Substitutions in a nanobody against the DRBM domain of ribonuclease 3

The target, from Xanthomonas axonopodis pv. citri: DPKTRLQEWLQARQLPLPTYALISESGDEHAKQFHVACILEQPVARAEGQGTSRRLAEQQAATLVIAQLDS

The starting nanobody, numbered sequentially rather than by an antibody scheme: QVQLQESGGGLVQPGGSLRLSCAASGSVSSIRAMGWYRQPPGKQREWVATISRRGGTLYADSVKGRFAISRDNAKNTVYLQMNDLKPEDTAVYYCNAVEPGRASWGQGTQVTVSS

Folding the sequences together gives this model.
């Protein structure tokens, strides 16, 4: 789970946890799309994800943030 | 609840500059980041720039080097300095504030870059 992986990476470094926020929600009730941001304060990083649920959108956003981090 | 009030939009010639402002009020202590999105005519809203609570800044590639986001913590206000403006920058610009779980939005301010 990318959200858990990101949280563990930050906690191991004693850094602030990510903030997830719903940026927009679109589509009809049968075709909902959720657009979510994942924001890190340190190191500063940001990505957005989309999905048919908030959880799926958050997972995508977290995955994209992880891709930006050096290990 | 956070309220956002935007200002500074207008008509400008290519190569010109504008500075947008966004004042936050209400429950501002929960804000983790503020930023700007824009919606060009006939297109979806797109991210422009973000400033985190700790002051880190990020920019979309299309504006990097031309736009600068900054913050005045005493006024709970975020600014977007837009330089070397191009017709492609024409859009409604929205201020946004991010809290855990949600984002708050301003009403938008029109920026038009036209000769």
């Amino acid at each position: 789970d990318p959200k858990t992986r990101l949280q563990e990476w930050l906690q191991a470094r004693q850094l602030p946890l990510p903030t997830y926020a719903l940026i927009s929600e679109s589509g009809d009730e049968h075709a909902k799309q959720f657009h979510v941001a994942c924001i890190l304060e340190q190191p500063v990083a940001r990505a957005e994800g989309q999905g048919t649920s908030r959880r799926l959108a958050e997972q995508q956003a977290a995955t994209l943030v992880i891709a930006q981090l050096d290990s | 609840q956070v309220q956002l009030q935007e200002s500074g939009g207008g008509l400008v010639q290519p190569g010109g500059s504008l500075r947008l402002s966004c004042a936050a009020s209400g429950s501002v202590s929960s804000i983790r980041a503020m930023g700007w999105y824009r919606q060009p005519p006939g297109k979806q809203r797109e991210w422009v720039a973000t400033i985190s609570r700790r002051g880190g800044t990020l920019y979309a590639d299309s504006v990097k080097g031309r736009f600068a986001i900054s913050r005045d913590n005493a006024k709970n206000t975020v600014y977007l300095q837009m330089n070397d403006l191009k017709p492609e920058d024409t859009a409604v610009y929205y201020c946004n504030a991010v809290e855990p779980g949600r984002a708050s939005w301003g009403q938008g301010t029109q920026v038009t870059v036209s000769s």

The site spans target strand residues T19 to S24, I39, A45, R46 and E48, loop residues E41 and V44, and helical R54. All structures and binding effects here are computed, not measured. Substitutions are always in the binder, and each variant is compared with the current lead, initially the starting design.

T50A shortens a CDR2 threonine that rests against target R46. Would this be a stronger or a weaker candidate? Weaker, the prediction suggests. No reliable pose emerges; alanine may be too short to support the arginine.

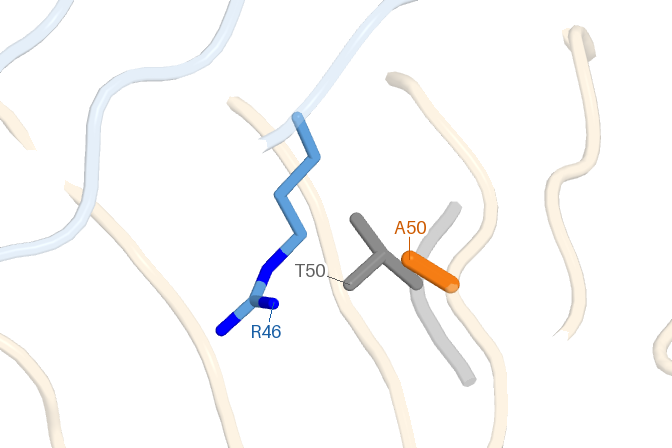
T50A beside target R46, with the old side chain gray, the new one orange and target residues blue. Each close-up shows one of several predicted models, with close polar atoms joined by dashes; the text follows the consensus of the predictions, so the two can differ.

R54S replaces a CDR2 arginine that lies against target E41 and hydrogen-bonds to target Q42. Does it reduce affinity? No, predicted affinity rises sharply, and this becomes the current lead. Serine only grazes E41, and binder Y37 and T50 lose packing on target E48 and R46. These losses do not explain the gain, though a small residue may fit the loop better.

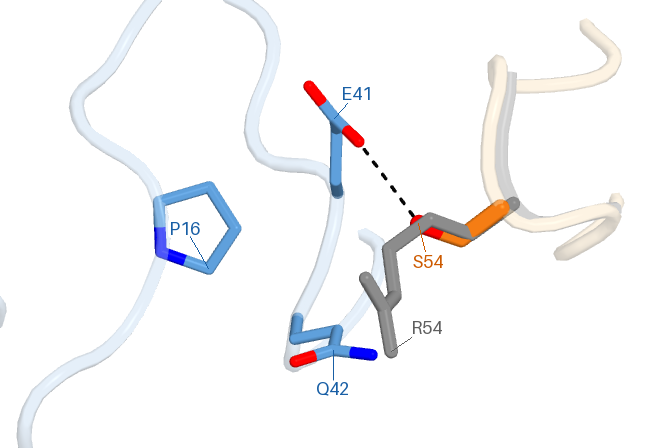
R54S with target P16, E41 and Q42.

G56Y/T57D/L58G/A103M changes two residues that brush target V44, a leucine covering target V44, A45 and R46, and a CDR3 alanine skimming target A21 to I23. What is the impact on binding? Strongly negative, by prediction. The pose is uncertain, and no single substitution can be blamed.

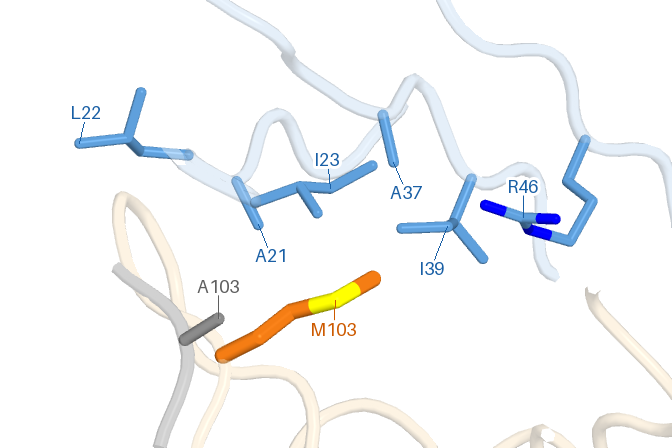
A103M with target A21, L22, I23 and I39.

L58W alone enlarges that leucine on target V44 to R46. Which direction does predicted binding move? Steeply downward. No convincing pose is found, perhaps because the indole is too bulky here.

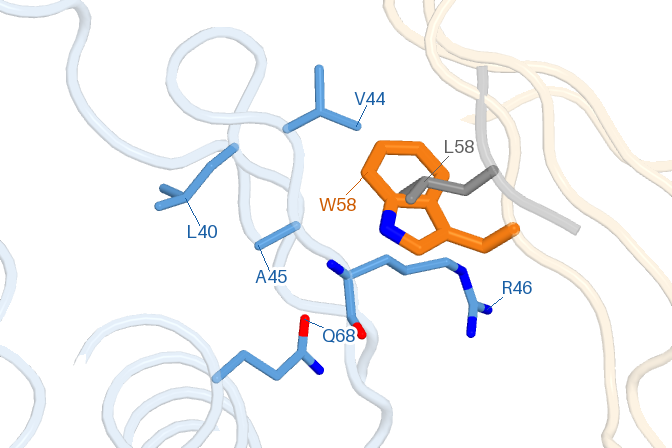
L58W with target V44, A45 and R46.

G101Y replaces a CDR3 glycine whose backbone hydrogen-bonds to target Y20 and R54. Is this variant predicted to be the better binder? No, probably worse. Tyrosine keeps those bonds and adds packing on Y20, so the contacts offer no explanation.

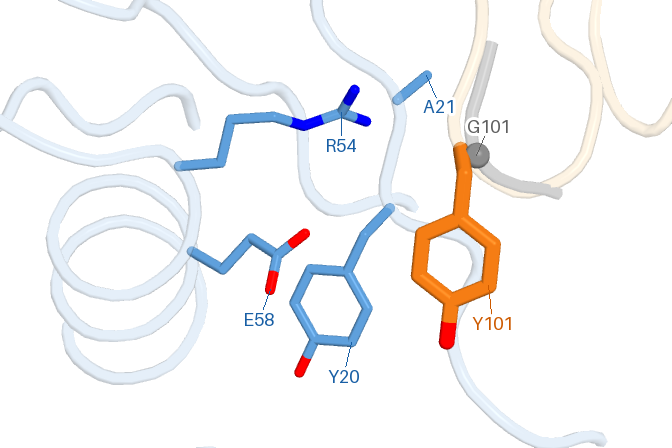
G101Y with target Y20, A21 and R54.

R32Y exchanges the CDR1 arginine lying on target T19. Is the candidate stronger or weaker? Much weaker, as modelled, with no dependable pose. A rigid, neutral ring may be a poor stand-in for a flexible, charged chain.

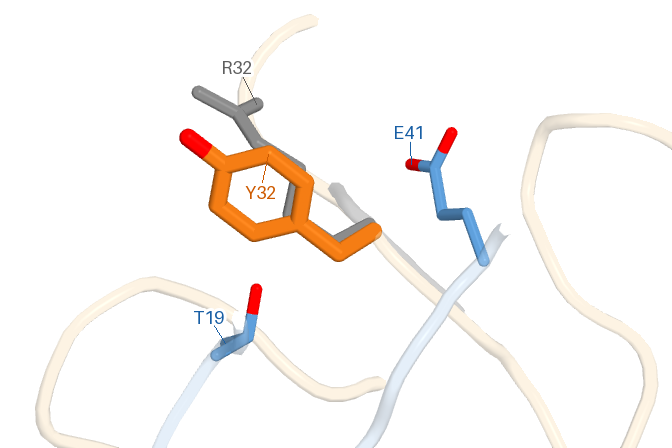
R32Y with target T19 and E41.

A33I enlarges a CDR1 alanine that sits on target I39. Does it reduce affinity? Yes, computed affinity falls sharply. Isoleucine touches both I39 and target E41. Binder R32 leaves target T19 for a salt bridge with E41, while binder R53 loses its own salt bridge and packing there. The extra bulk seems to disturb its neighbors.

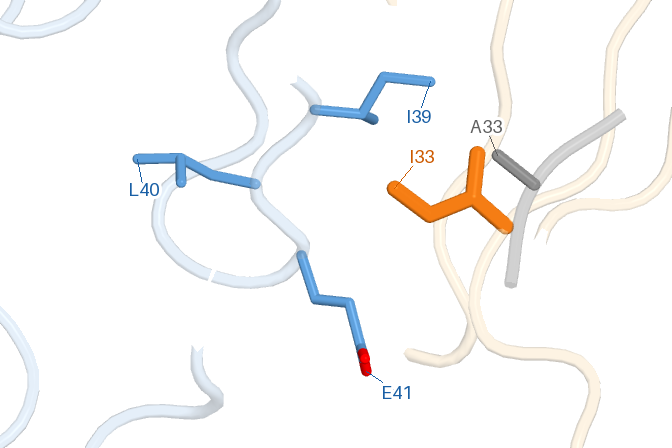
A33I with target I39, L40 and E41.

S54T/T57V/G101P/R102K alters residues lightly touching target E41 (binder S54), V44 (T57), and Y20 and A21 (R102), plus the glycine bonded to target Y20 and R54. How would you describe the impact? Positive, by prediction, and all four substitutions pass into the current lead.

Binder T54 now packs against and hydrogen-bonds to target E41. The backbone of P101 pairs with target L22 instead of Y20 and keeps its bond to target R54, while V57 and K102 remain peripheral. Binder Y37 regains packing on target E48, and T50 packs against and bonds to target R46. Binder A33 leaves target I39, and R53 gives up its packing and salt bridge with E41. Threonine may improve the fit and proline may stiffen CDR3, but neither effect is isolated.

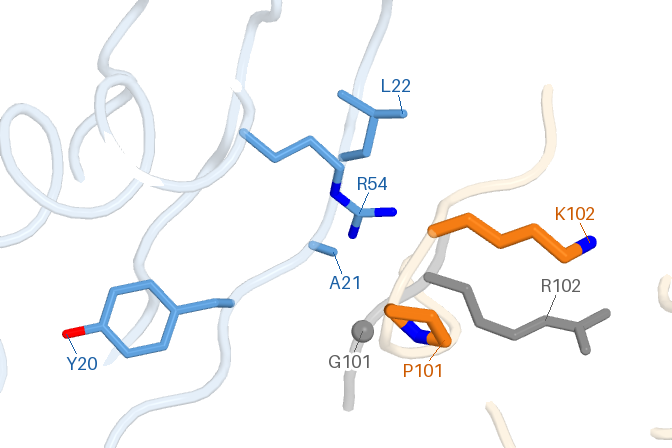
G101P and R102K with target Y20, A21, L22 and R54.

S52R replaces a CDR2 serine hydrogen-bonded to target E41. Which way does predicted binding go? Far downward, leaving no trustworthy pose. Arginine complements glutamate in charge, but probably cannot fit where the small hydroxyl does.

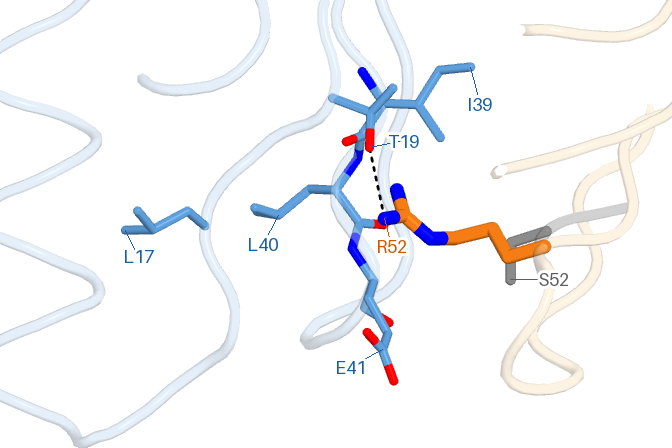
S52R with target I39, L40 and E41.

R32N/T54W/N96Q/P100M changes both binder residues packed on target T19 (R32 and P100), the threonine bonded to target E41, and an asparagine grazing target I23. Is it predicted to bind better? No, far worse. The pose is unresolved; disruption at T19 or crowding at E41 could contribute.

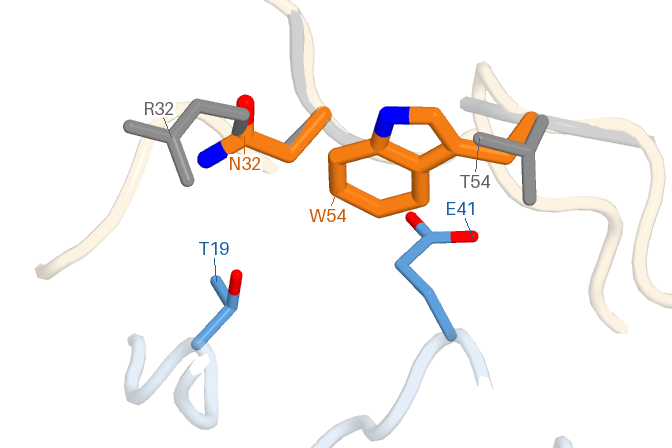
T54W and R32N, laid onto the earlier design's pose, with target T19 and E41.

T50P/S52D/G56N/L58P reworks CDR2 where it bonds to target R46 and E41, brushes target V44, and covers target V44 to R46. Would it be stronger or weaker? Far weaker, the prediction says, and without a settled pose. Prolines may distort the binder's strands and aspartate may repel E41, though the causes cannot be separated.

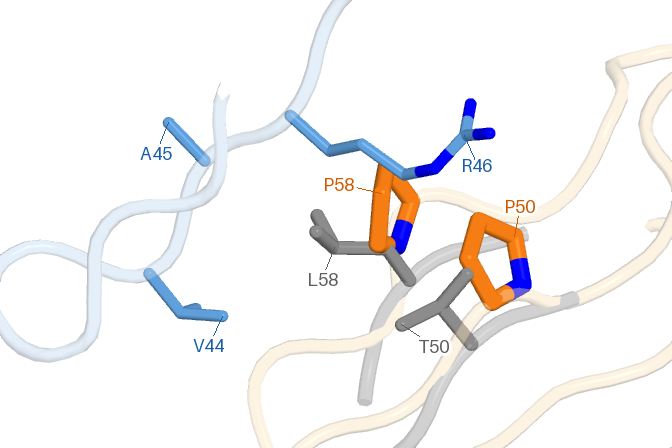
L58P and T50P, laid onto the earlier design's pose, with target V44, A45 and R46.

S52R/R53Y/T54N/K102M replaces three residues hydrogen-bonded to target E41 and a lysine skimming target A21 and L22. Does affinity drop? Yes, heavily, in the computation. No credible pose appears. S52R was damaging alone and may suffice to explain this.

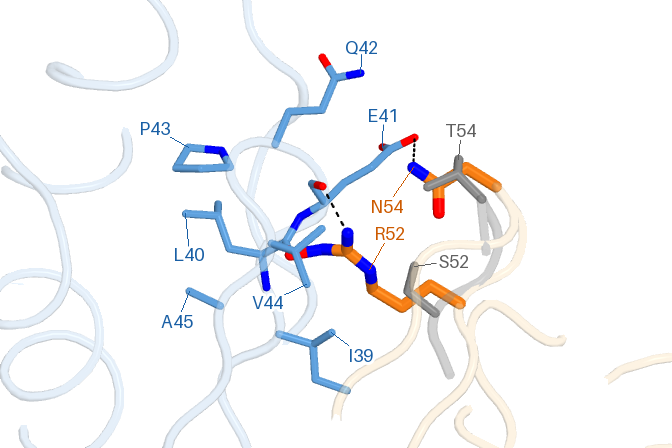
S52R and T54N with target E41, Q42 and V44.

R53P changes an arginine whose backbone hydrogen-bonds to target E41. What is its impact? Strongly negative, as predicted. Proline only brushes E41, while binder T54 and T50 lose packing on E41 and target R46. Proline has no backbone NH to donate, which likely explains the lost bond.

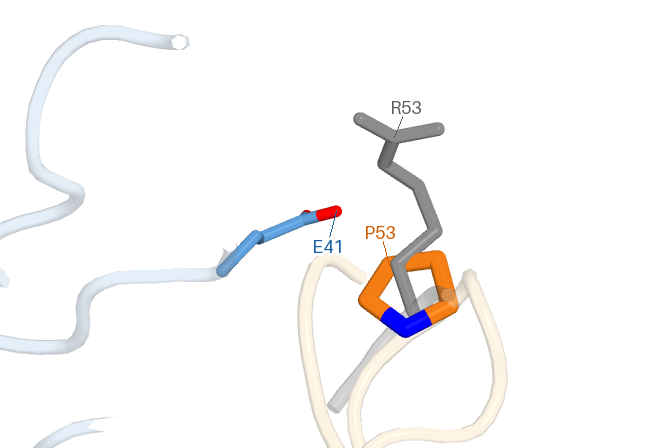
R53P with target E41.

R32T shortens the arginine on target T19. Where does modelled binding move? Sharply downward, with no firm pose. Since tyrosine also fared badly, arginine's combination of reach, flexibility and charge may matter.

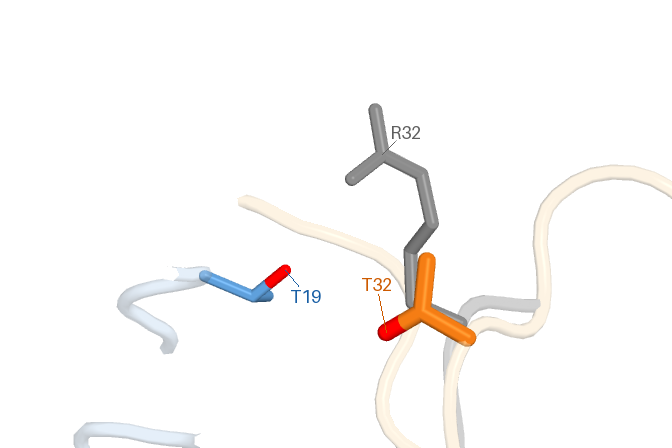
R32T with target T19.

L58N puts a polar residue of similar size in place of the leucine on target V44 to R46. Is it predicted to be the better binder? No, comparable, so the current lead stands. Asparagine still packs on A45 and R46 but not V44, and binder R53 loses its backbone bond to target E41. Given the tryptophan result, size seems to matter more here than hydrophobicity.

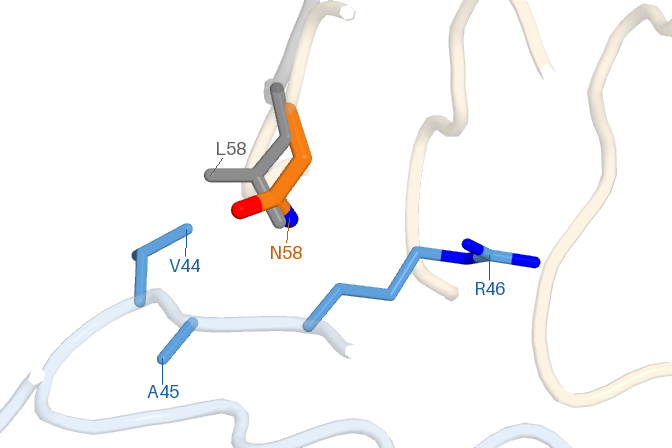
L58N with target V44, A45 and R46.

R32Y/S52A/V98A/P101L alters contacts with target T19, E41, I39, and L22 and R54, respectively. Is this a stronger or a weaker candidate? Much weaker, by prediction, and its pose is doubtful. R32Y already hurt an earlier lead, so the others cannot be judged.

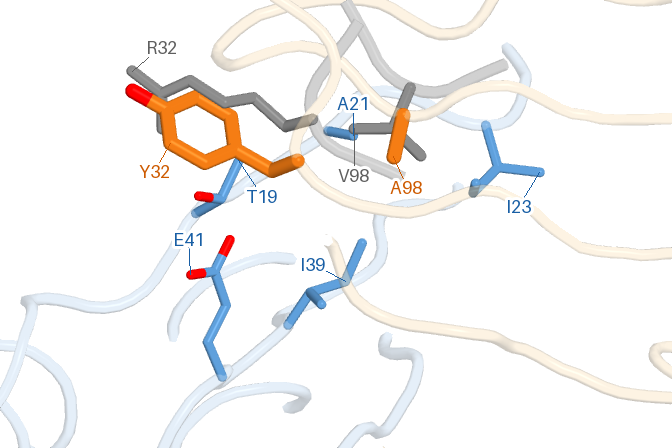
R32Y and V98A with target T19, I39 and E41.

L58G/P100E/P101L/A103Y changes the leucine on target V44 to R46, the proline on target T19, the proline bonded to target L22 and R54, and an alanine that now pairs with L22 and packs on target I23. Does it reduce affinity? Yes, expected affinity plunges. No clear pose results; the substitutions may together loosen CDR3's backbone pairing and strip packing from CDR2.

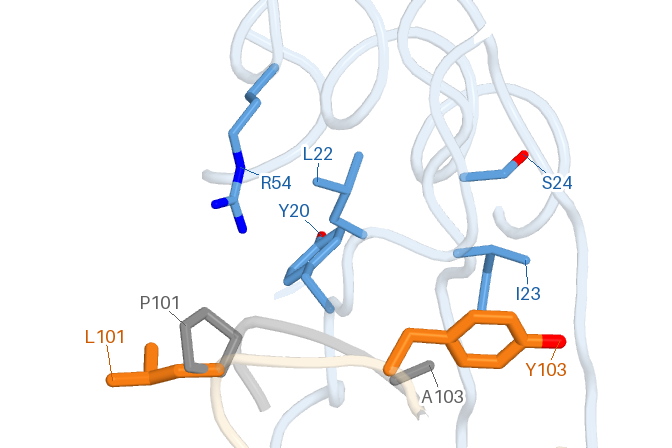
A103Y and P101L, laid onto the earlier design's pose, with target L22, I23 and R54.

T50W/G56I/L58E/K102F replaces the threonine bonded to target R46, the glycine near target V44, the leucine on target V44 to R46, and the lysine near target A21 and L22. How would you describe the impact? Very negative, the prediction indicates. The pose cannot be trusted; tryptophan crowding R46 is one untested explanation.

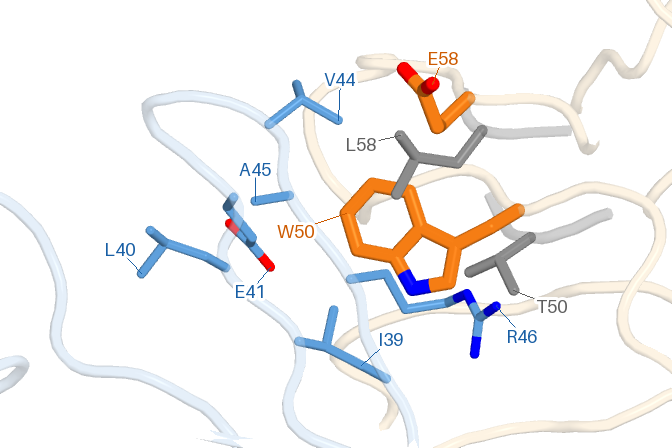
T50W and L58E with target V44, A45 and R46.

The best design overall is R54T/T57V/G101P/R102K, predicted to bind far better than the start, with a moderately confident interface. Its sequence is: QVQLQESGGGLVQPGGSLRLSCAASGSVSSIRAMGWYRQPPGKQREWVATISRTGGVLYADSVKGRFAISRDNAKNTVYLQMNDLKPEDTAVYYCNAVEPPKASWGQGTQVTVSS

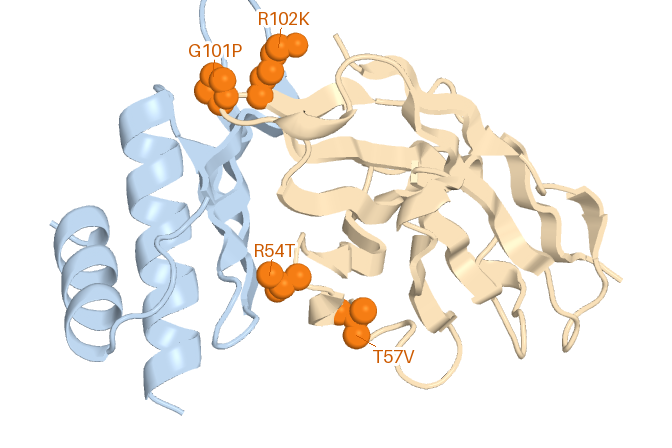
The final complex, with the target pale blue, the binder pale orange and side chains that differ from the start as orange spheres.

Around target E41, the predictions favor small hydroxyl side chains at binder positions 52 and 54 and a free backbone NH at 53. Around target R46, they favor threonine at 50 and a medium-sized residue, leucine or asparagine, at 58. Against target T19, they favor arginine at 32, with a small alanine next door at 33.

In the best model, binder P101 and A103 pair with the backbone of target L22, P100 rests on target T19, and V98 on target I39. The framework aromatics Y37, W47 and W105, never varied, cover target I23, R46 and E48.

The predictions argue against bulk at binder 33, 52 and 58, arginine at 54, proline at 53, alanine at 50, tyrosine or threonine at 32, and probably tyrosine at 101. They favor a close fit over simply adding contacts or opposite charges.